Engineer: The target is archaeal large ribosomal subunit protein uL23: MPSIDEQLKARRIILYPITSEKAMTLVERENTITFAVGMNASKMDIRKAVEILYSVKVEDVRTIITHKGYKKAYVRLAEGYSASDLAIRLGMI

The starting antibody Fv, numbered sequentially along each chain, is: VH: QVQLVQSGAEVKKPGASVKVSCKASGYTLIYYATHWVRQAPGQGLEWMGWIIPQFGITNYAQKVQGRVTMTADTSTSTAYMDLRSLRSDDTAVYYCARLVSKPQEDVWGQGTTVTVSS VL: DIVMTQTPLSLSVTPGQPASISCKSSQSRYNNGVKFRLYWYLQKPGQPPQLLIYEVSNRDSGVPDRFSGSGSGTDFTLKISRVEAEDVGIYYCMQYGRGTATFGQGTKVEIK

This is the structural model for those sequences.
């Protein structure tokens, strides 16, 4: 089990889920959850945070800083883990 | 074992409020949506809403919007549903639930009977 | 909002005979084209609901194979090939999508 300190760090990195129509399409078609993340979070920080918080394995993380000034992360789950199931668990769909 | 254990039965007068607790064990409550569903005597199931404590977000069914507040206490692994301005038609069994699509991940509390009578 | 309508609302069955419950949604998709997910629950007397079928046709762990779900679009069906005494209770379909859930009215199944 991850320590309380590890969980708190992860919660500071993963700020909120993005539930736009594009983000929901990625859930279904690309096994990918989209989050708003801490501006200073690296791809490795984000991978670890998602794995700690949700007990999943991450295949790939891509990030972009939007023109609105926040950082968006596209988190693709590894084979054997379903983004749809995670989205349902989180109440997103 | 994963389970949800709810607080005991309540009897209330119209106009009062009730707060039902739902304690999770065997999993980390804060990272899941916790749903609330009620069932009036002889009636079907009615979804009331959910809370995702990690993000501080809730979503309430339109019929109870404005009268319900769902909260969670991460230190005690307990979710709460507070229903205000009670009416006699709020008499029901109130369930908390973790609703998921995977086998054996769907978990329901035992139910809490709330009776509203004058 | 998607309305789920079950028929029949009550069903009295001789033990060993089949039963069939229909669940019909008011729409096949949300207005933005996103599909909902369809579930079946059984609530036995004095118990909380328990999941039987998830995502139209998949049995939950431990659910006997006499239960089957099917359907698409707006029309969904739960079938019990041979009703047993332990199957007594109220059956609900539920849609879940866009962060909301809606139950059908329920179908009470009794042994005759």
């Amino acid at each position: 089990m991850p320590s309380i300190d590890e969980q708190l760090k992860a919660r500071r990195i993963i700020l909120y889920p993005i539930t736009s129509e594009k983000a929901m399409t990625l859930v279904e078609r690309e096994n990918t959850i989209t989050f708003a993340v801490g501006m200073n979070a690296s791809k490795m920080d984000i991978r670890k945070a998602v794995e700690i918080l949700y007990s999943v394995k991450v295949e790939d993380v891509r990030t972009i800083i939007t023109h609105k000034g926040y950082k968006k992360a596209y988190v693709r789950l590894a084979e054997g883990y379903s983004a749809s199931d995670l989205a349902i668990r989180l109440g997103m769909i | 074992q994963v389970q949800l254990v709810q607080s005991g039965a309540e009897v209330k007068k119209p106009g009062a409020s009730v707060k039902v607790s739902c304690k999770a064990s065997g999993y980390t409550l804060i990272y899941y949506a916790t749903h609330w569903v009620r069932q009036a005597p002889g009636q079907g199931l009615e979804w009331m809403g959910w809370i995702i404590p990690q993000f501080g977000i809730t979503n309430y069914a339109q019929k109870v919007q404005g009268r319900v507040t769902m909260t969670a206490d991460t230190s005690t692994s307990t979710a709460y549903m507070d229903l205000r301005s009670l009416r006699s038609d709020d008499t029901a069994v109130y369930y908390c639930a973790r609703l998921v699509s995977k086998p054996q991940e769907d978990v329901w509390g035992q139910g809490t009977t709330v009776t509203v009578s004058s | 909002d998607i309305v789920m309508t079950q028929t029949p609302l009550s069903l009295s069955v001789t033990p060993g005979q089949p039963a069939s419950i229909s669940c019909k949604s008011s729409q096949s998709r949300y207005n933005n084209g996103v599909k909902f997910r369809l579930y079946w629950y059984l609530q036995k007397p004095g118990q909380p609901p328990q999941l039987l079928i998830y995502e139209v046709s998949n049995r939950d762990s431990g659910v006997p194979d006499r239960f089957s779900g099917s359907g698409s679009g707006t029309d969904f069906t739960l079938k019990i090939s041979r009703v047993e005494a332990e199957d007594v209770g109220i059956y609900y379909c539920m849609q879940y999508g866009r962060g909301t859930a809606t139950f059908g009215q329920g179908t009470k199944v009794e042994i005759k």

Analyst: Every structure and binding outcome here is a computed prediction, not a measurement.

Engineer: Round one makes two heavy-chain changes in CDR-H2, Ile52Arg and Gln54Glu. What happens?

Analyst: Ile52 rests against target Leu90, while Gln54 packs against target Tyr54 and hydrogen-bonds to it. Computed binding goes down, so the start remains the parent sequence. Neither new side chain can be placed reliably. Putting charges beside leucine and tyrosine may be costly, but the two effects cannot be separated here.

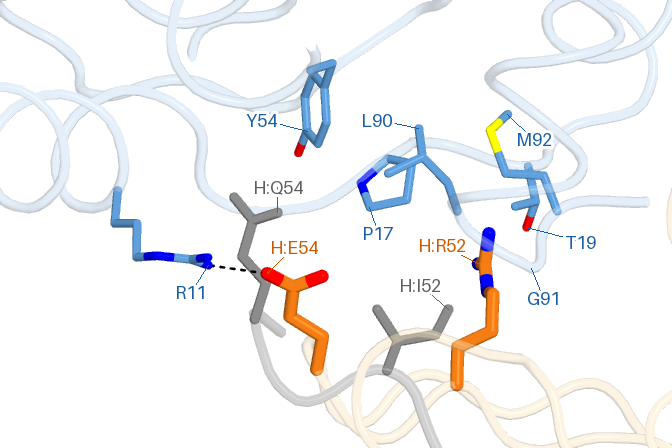
Heavy-chain Ile52Arg and Gln54Glu near target Tyr54 and Leu90, with old side chains gray, new ones orange and target residues blue. Throughout, dashed lines are the polar contacts of just the one model drawn; only those that persist from model to model count as bonds in the text.

Engineer: What about heavy-chain Leu99Ile with light-chain Tyr96Phe?

Analyst: Leu99, in CDR-H3, only grazes target Ile88, and Tyr96, in CDR-L3, lies against target Ile88 and Ile93. The pair is predicted to be harmful and is dropped. One change moves a branch and the other removes a hydroxyl, but the pose is too uncertain to show which matters.

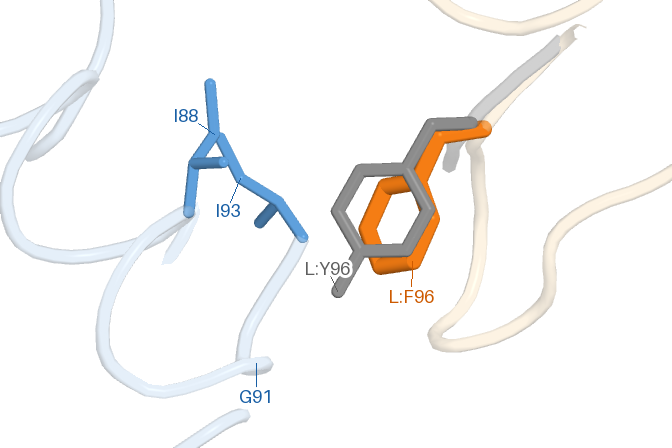
Light-chain Tyr96Phe, overlaid on the parent's pose, with target Ile88, Gly91 and Ile93.

Engineer: And heavy-chain Ile52Arg with light-chain Tyr96Ile?

Analyst: Both old residues touch nonpolar target side chains: Leu90 for Ile52, and Ile88 and Ile93 for Tyr96. This variant is predicted to bind worse, and the parent sequence stays. No dependable contacts emerge, though disturbed packing at either site is plausible.

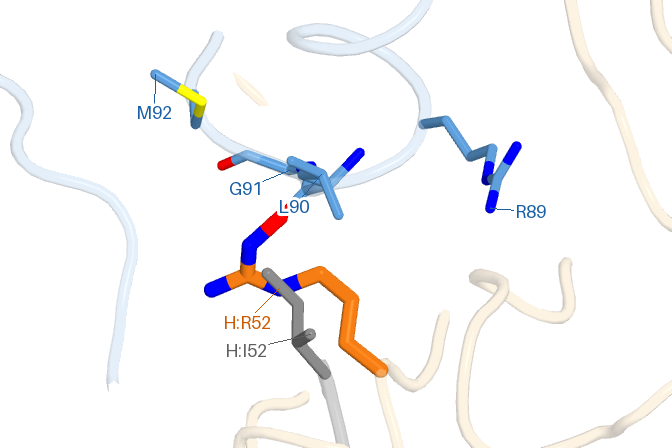
Heavy-chain Ile52Arg beside target Arg89, Leu90, Gly91 and Met92.

Engineer: How does heavy-chain Ile52Tyr do alone?

Analyst: It replaces the isoleucine on target Leu90 with an aromatic residue. That is predicted to diminish binding, so it is not kept. The ring's position is unresolved, but it may be too bulky or too polar at its tip for this spot.

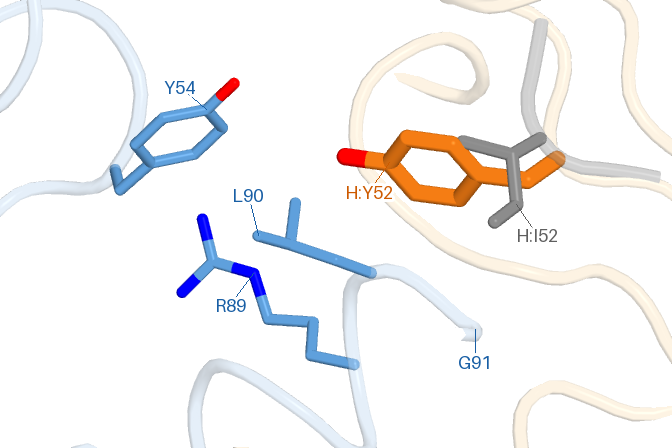
Heavy-chain Ile52Tyr with target Tyr54, Arg89 and Leu90.

Engineer: Round five pairs light-chain Asn32Leu and Arg37Gln in CDR-L1. What do they do?

Analyst: Asn32 just brushes target Glu21. Arg37 forms a salt bridge with target Glu28, hydrogen-bonds to Ser84 and leans on Ile88. Computed binding goes down, and both changes are discarded. The new contacts are unclear. Glutamine is shorter and neutral, so it may fail to replace arginine's interactions, although the leucine could also contribute.

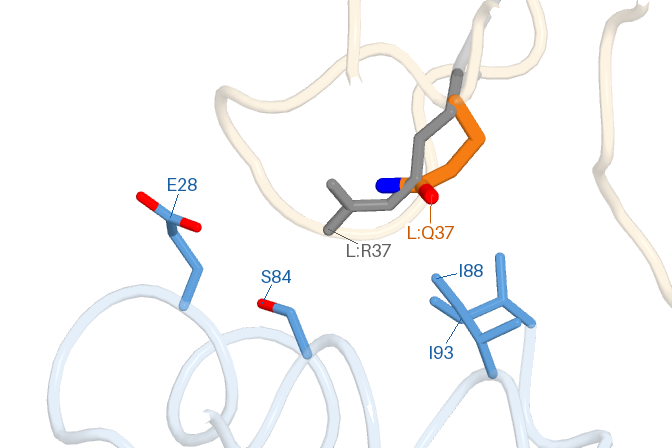
Light-chain Arg37Gln among target Glu28, Ser84, Ile88 and Ile93.

Engineer: What comes of heavy-chain Ile52Arg plus Val100Tyr?

Analyst: Ile52 sits on target Leu90, and Val100, in CDR-H3, lightly touches target Ile88 and Arg89. The combination is predicted to bind worse than the parent sequence, which stands. Both replacements add bulk and polarity, but without a trustworthy pose, crowding is only a guess.

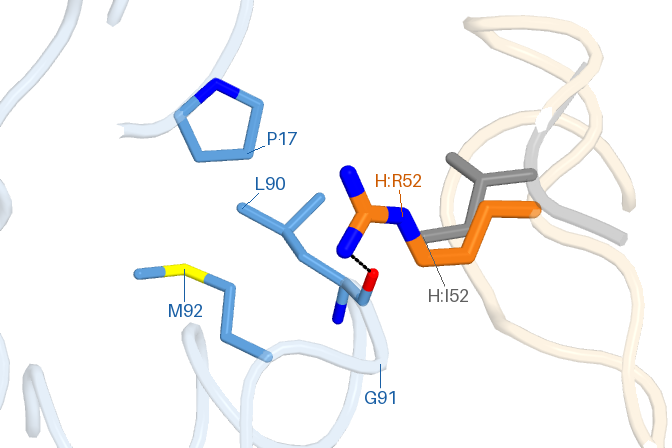
Heavy-chain Ile52Arg with target Pro17, Leu90, Gly91 and Met92.

Engineer: What does heavy-chain Phe55Met do?

Analyst: Phe55, in CDR-H2, lies across target Ile14, Leu15, Tyr16 and Pro17, a hydrophobic stretch running from a loop into a strand. The change is predicted to be harmful and is left behind. Methionine has no settled placement. It is also nonpolar, so the loss suggests that the ring's broad, rigid face matters.

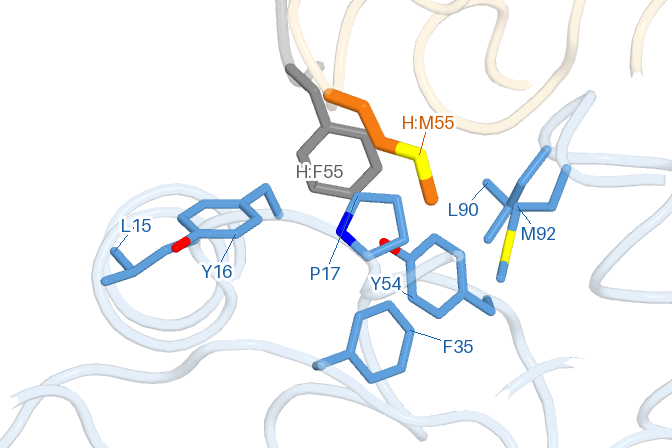
Heavy-chain Phe55Met, overlaid on the parent's pose, near target Leu15, Tyr16 and Pro17.

Engineer: How about light-chain Gly99Tyr?

Analyst: This CDR-L3 glycine makes glancing contact with target loop residues Gly91, Met92 and Ile93. With tyrosine, computed binding goes down, so glycine stays. The resulting geometry is uncertain. There may be little room for a ring, or the binder's loop may need glycine's backbone freedom.

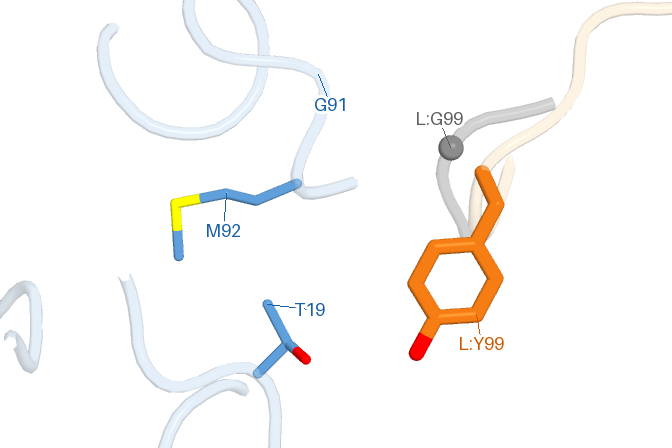
Light-chain Gly99Tyr, overlaid on the parent's pose, with target Thr19, Gly91 and Met92.

Engineer: Round nine is heavy-chain Ile52Arg by itself. What is the prediction?

Analyst: Only the residue against target Leu90 changes. It is predicted to diminish binding and is not adopted. Arginine again cannot be positioned reliably, but the penalty is now its own. Together with the tyrosine result, this suggests a preference for a compact nonpolar side chain.

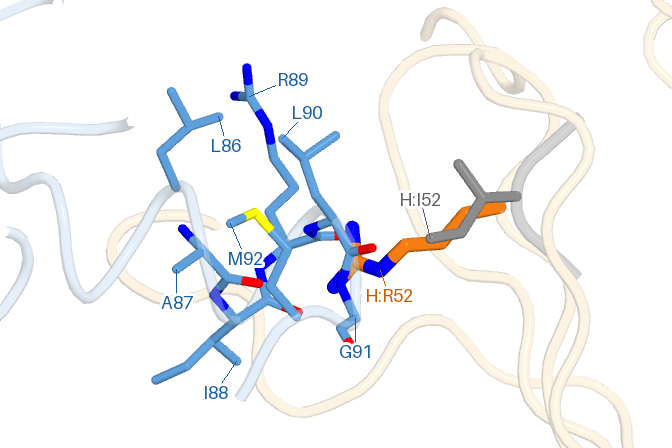
Heavy-chain Ile52Arg, overlaid on the parent's pose, along target Leu86 through Met92.

Engineer: What about heavy-chain Val100Phe with light-chain Arg37Tyr?

Analyst: Val100 skims target Ile88 and Arg89, while Arg37 has its salt bridge to target Glu28 and contacts with Ser84 and Ile88. Computed binding goes up, and this becomes the parent sequence.

Tyr37 hydrogen-bonds to target Glu28 and packs against Ser84, Ile88 and Ile93, while light-chain Lys35 gains a hydrogen bond to target Ser84. Phe100 only grazes target Asp85 and Arg89. Tyrosine plausibly suits this mixed surface by combining a polar tip with a ring for packing, but neither change is isolated.

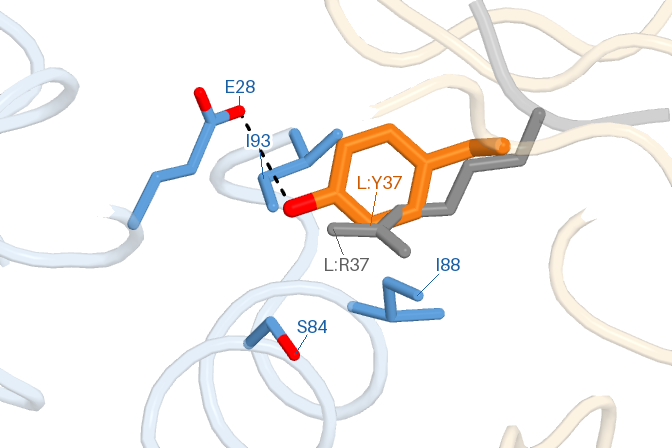
Light-chain Arg37Tyr among target Glu28, Ser84, Ile88 and Ile93.

Engineer: How do heavy-chain Phe55Val and light-chain Gly99Met fare together?

Analyst: In the new parent, Phe55 covers target Leu15, Tyr16 and Pro17, and Gly99 shares a backbone-to-backbone hydrogen bond with target Ile93. The variant is predicted to bind far worse and is set aside. Its pose is unresolved. Valine may cover too little of the strand, methionine may disturb the backbone pairing, or both.

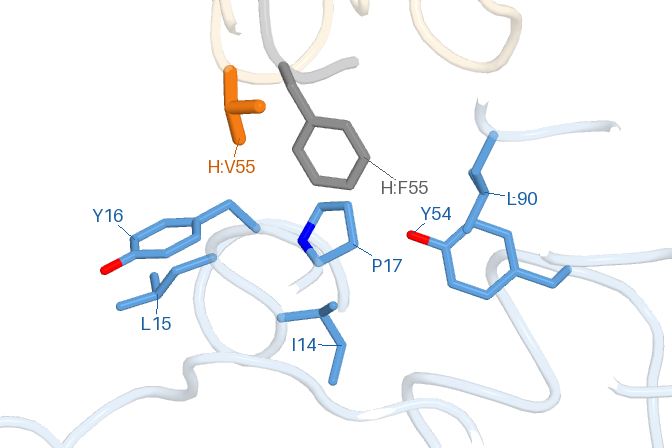
Heavy-chain Phe55Val beside target Ile14, Leu15, Tyr16 and Pro17.

Engineer: And heavy-chain Pro103Thr?

Analyst: Pro103, in CDR-H3, has no consistent contact with the target. The change is predicted to boost binding greatly and joins the parent sequence.

Thr103 packs against target Asp85 and makes both backbone and side-chain hydrogen bonds to it. Heavy-chain Lys102 gains a backbone hydrogen bond to the same aspartate, and heavy-chain Ser101 now rests on target Ile88. Proline lacks a backbone NH, whereas threonine offers both that donor and a hydroxyl. Removing the ring may also let the loop settle around the carboxylate.

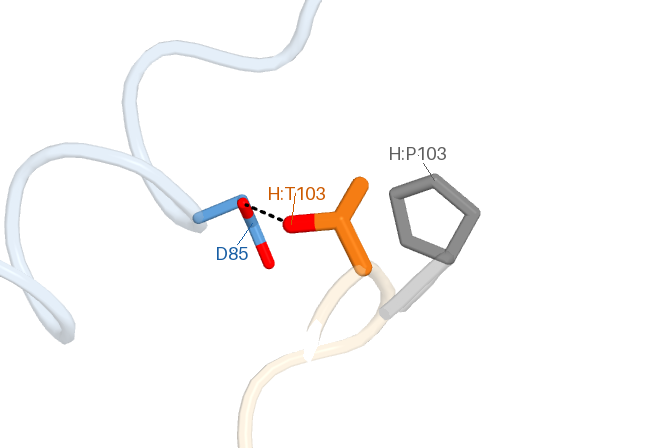
Heavy-chain Pro103Thr with target Asp85.

Engineer: What happens with heavy-chain Phe55Thr?

Analyst: Here Phe55 spans target Ile14 through Pro17. Computed binding goes down sharply, so phenylalanine is retained. Thr55 makes no lasting target contact. Heavy-chain Gln54 also loses its hydrogen bond and packing with target Tyr54, and heavy-chain Tyr31 loses its hydrogen bond to target Gln7. The ring probably steadies this whole side of the interface, which a small polar residue cannot do.

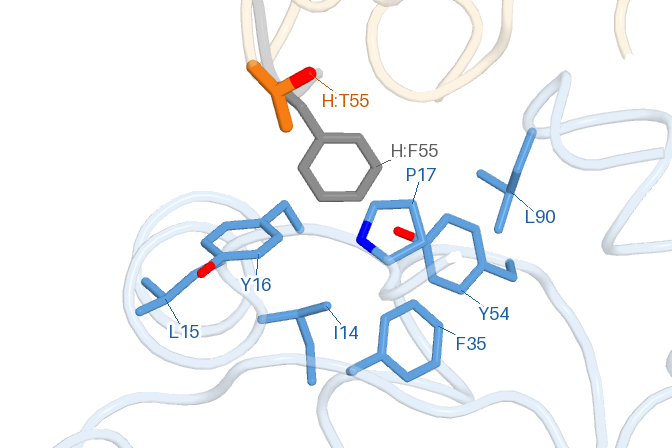
Heavy-chain Phe55Thr with target Ile14 through Pro17 and Tyr54.

Engineer: Round fourteen combines light-chain Asn32Ser and Tyr96Met. How does it compare?

Analyst: In the current parent, Asn32 has a backbone hydrogen bond with target Arg29, and Tyr96 lies against target Ile93. The pair is predicted to be helpful, and both changes carry forward.

Ser32 loses that bond and only brushes target Thr25, Glu28 and Arg29, while Met96 reaches both target Ile88 and Ile93. Flexible methionine may fit these isoleucines well, though the serine could share the credit. The phenylalanine and isoleucine variants at light-chain 96 also carry second changes, so they offer no clean comparison.

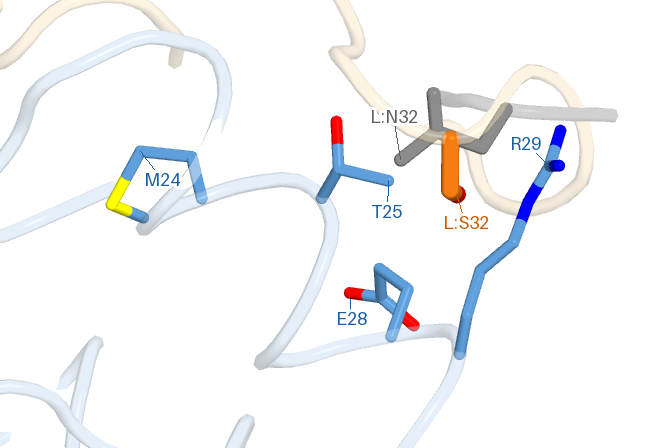
Light-chain Asn32Ser near target Met24, Thr25, Glu28 and Arg29.

Engineer: What does heavy-chain Lys102Ser do?

Analyst: Lys102, in CDR-H3, packs against target Asp85 and has a backbone hydrogen bond to it. The change is predicted to be harmless, with computed binding about level, and the parent sequence keeps lysine. Ser102 retains the backbone bond and trades the packing for another hydrogen bond to Asp85, so a positive charge seems unnecessary here.

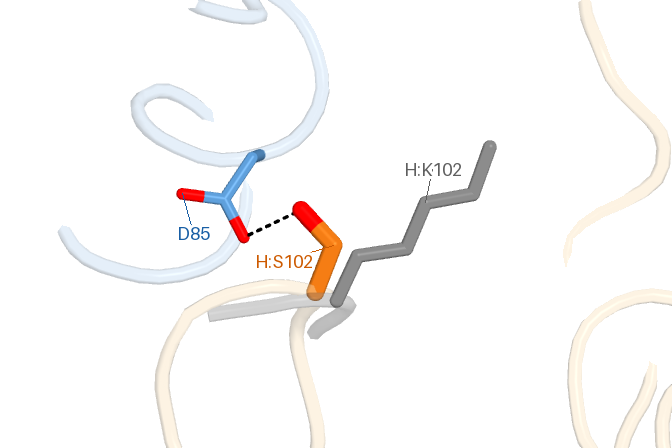
Heavy-chain Lys102Ser with target Asp85.

Engineer: Which sequence ranks highest overall?

Analyst: The one from round fourteen, carrying heavy-chain Val100Phe and Pro103Thr with light-chain Asn32Ser, Arg37Tyr and Tyr96Met. It is predicted to bind far better than the start: VH: QVQLVQSGAEVKKPGASVKVSCKASGYTLIYYATHWVRQAPGQGLEWMGWIIPQFGITNYAQKVQGRVTMTADTSTSTAYMDLRSLRSDDTAVYYCARLFSKTQEDVWGQGTTVTVSS VL: DIVMTQTPLSLSVTPGQPASISCKSSQSRYNSGVKFYLYWYLQKPGQPPQLLIYEVSNRDSGVPDRFSGSGSGTDFTLKISRVEAEDVGIYYCMQMGRGTATFGQGTKVEIK

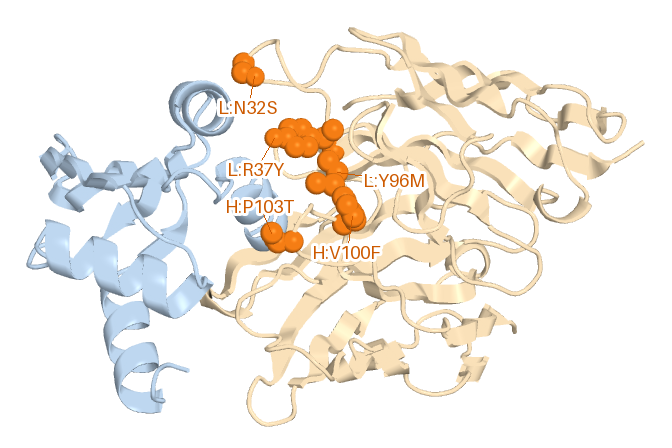
The whole final complex, with the target pale blue, the binder pale orange and side chains that differ from the start as orange spheres.

Engineer: What does this target want from a binder?

Analyst: The predictions favor an aromatic ring at heavy-chain 55, over target Ile14 through Pro17, and a compact nonpolar residue at heavy-chain 52, against target Leu90. Nearby, heavy-chain Tyr31 and Gln54 hydrogen-bond to target Gln7 and Tyr54, respectively, and heavy-chain Tyr31 through Ala33 hold target Arg89.

Around target Asp85, they favor hydrogen-bond donors in CDR-H3, with lysine or serine at heavy-chain 102 and threonine over proline at 103. The threonine's direct contacts are not evident in the final model, so loop shape may be part of its benefit.

For target Ile88 and Ile93, they favor light-chain Met96 and Tyr37, the latter also hydrogen-bonding to target Glu28, though both preferences rest on paired changes. Glycine at light-chain 99 pairs its backbone with target Ile93.

The predictions argue against arginine or tyrosine at heavy-chain 52, losing the ring at heavy-chain 55, and adding bulk at light-chain 99.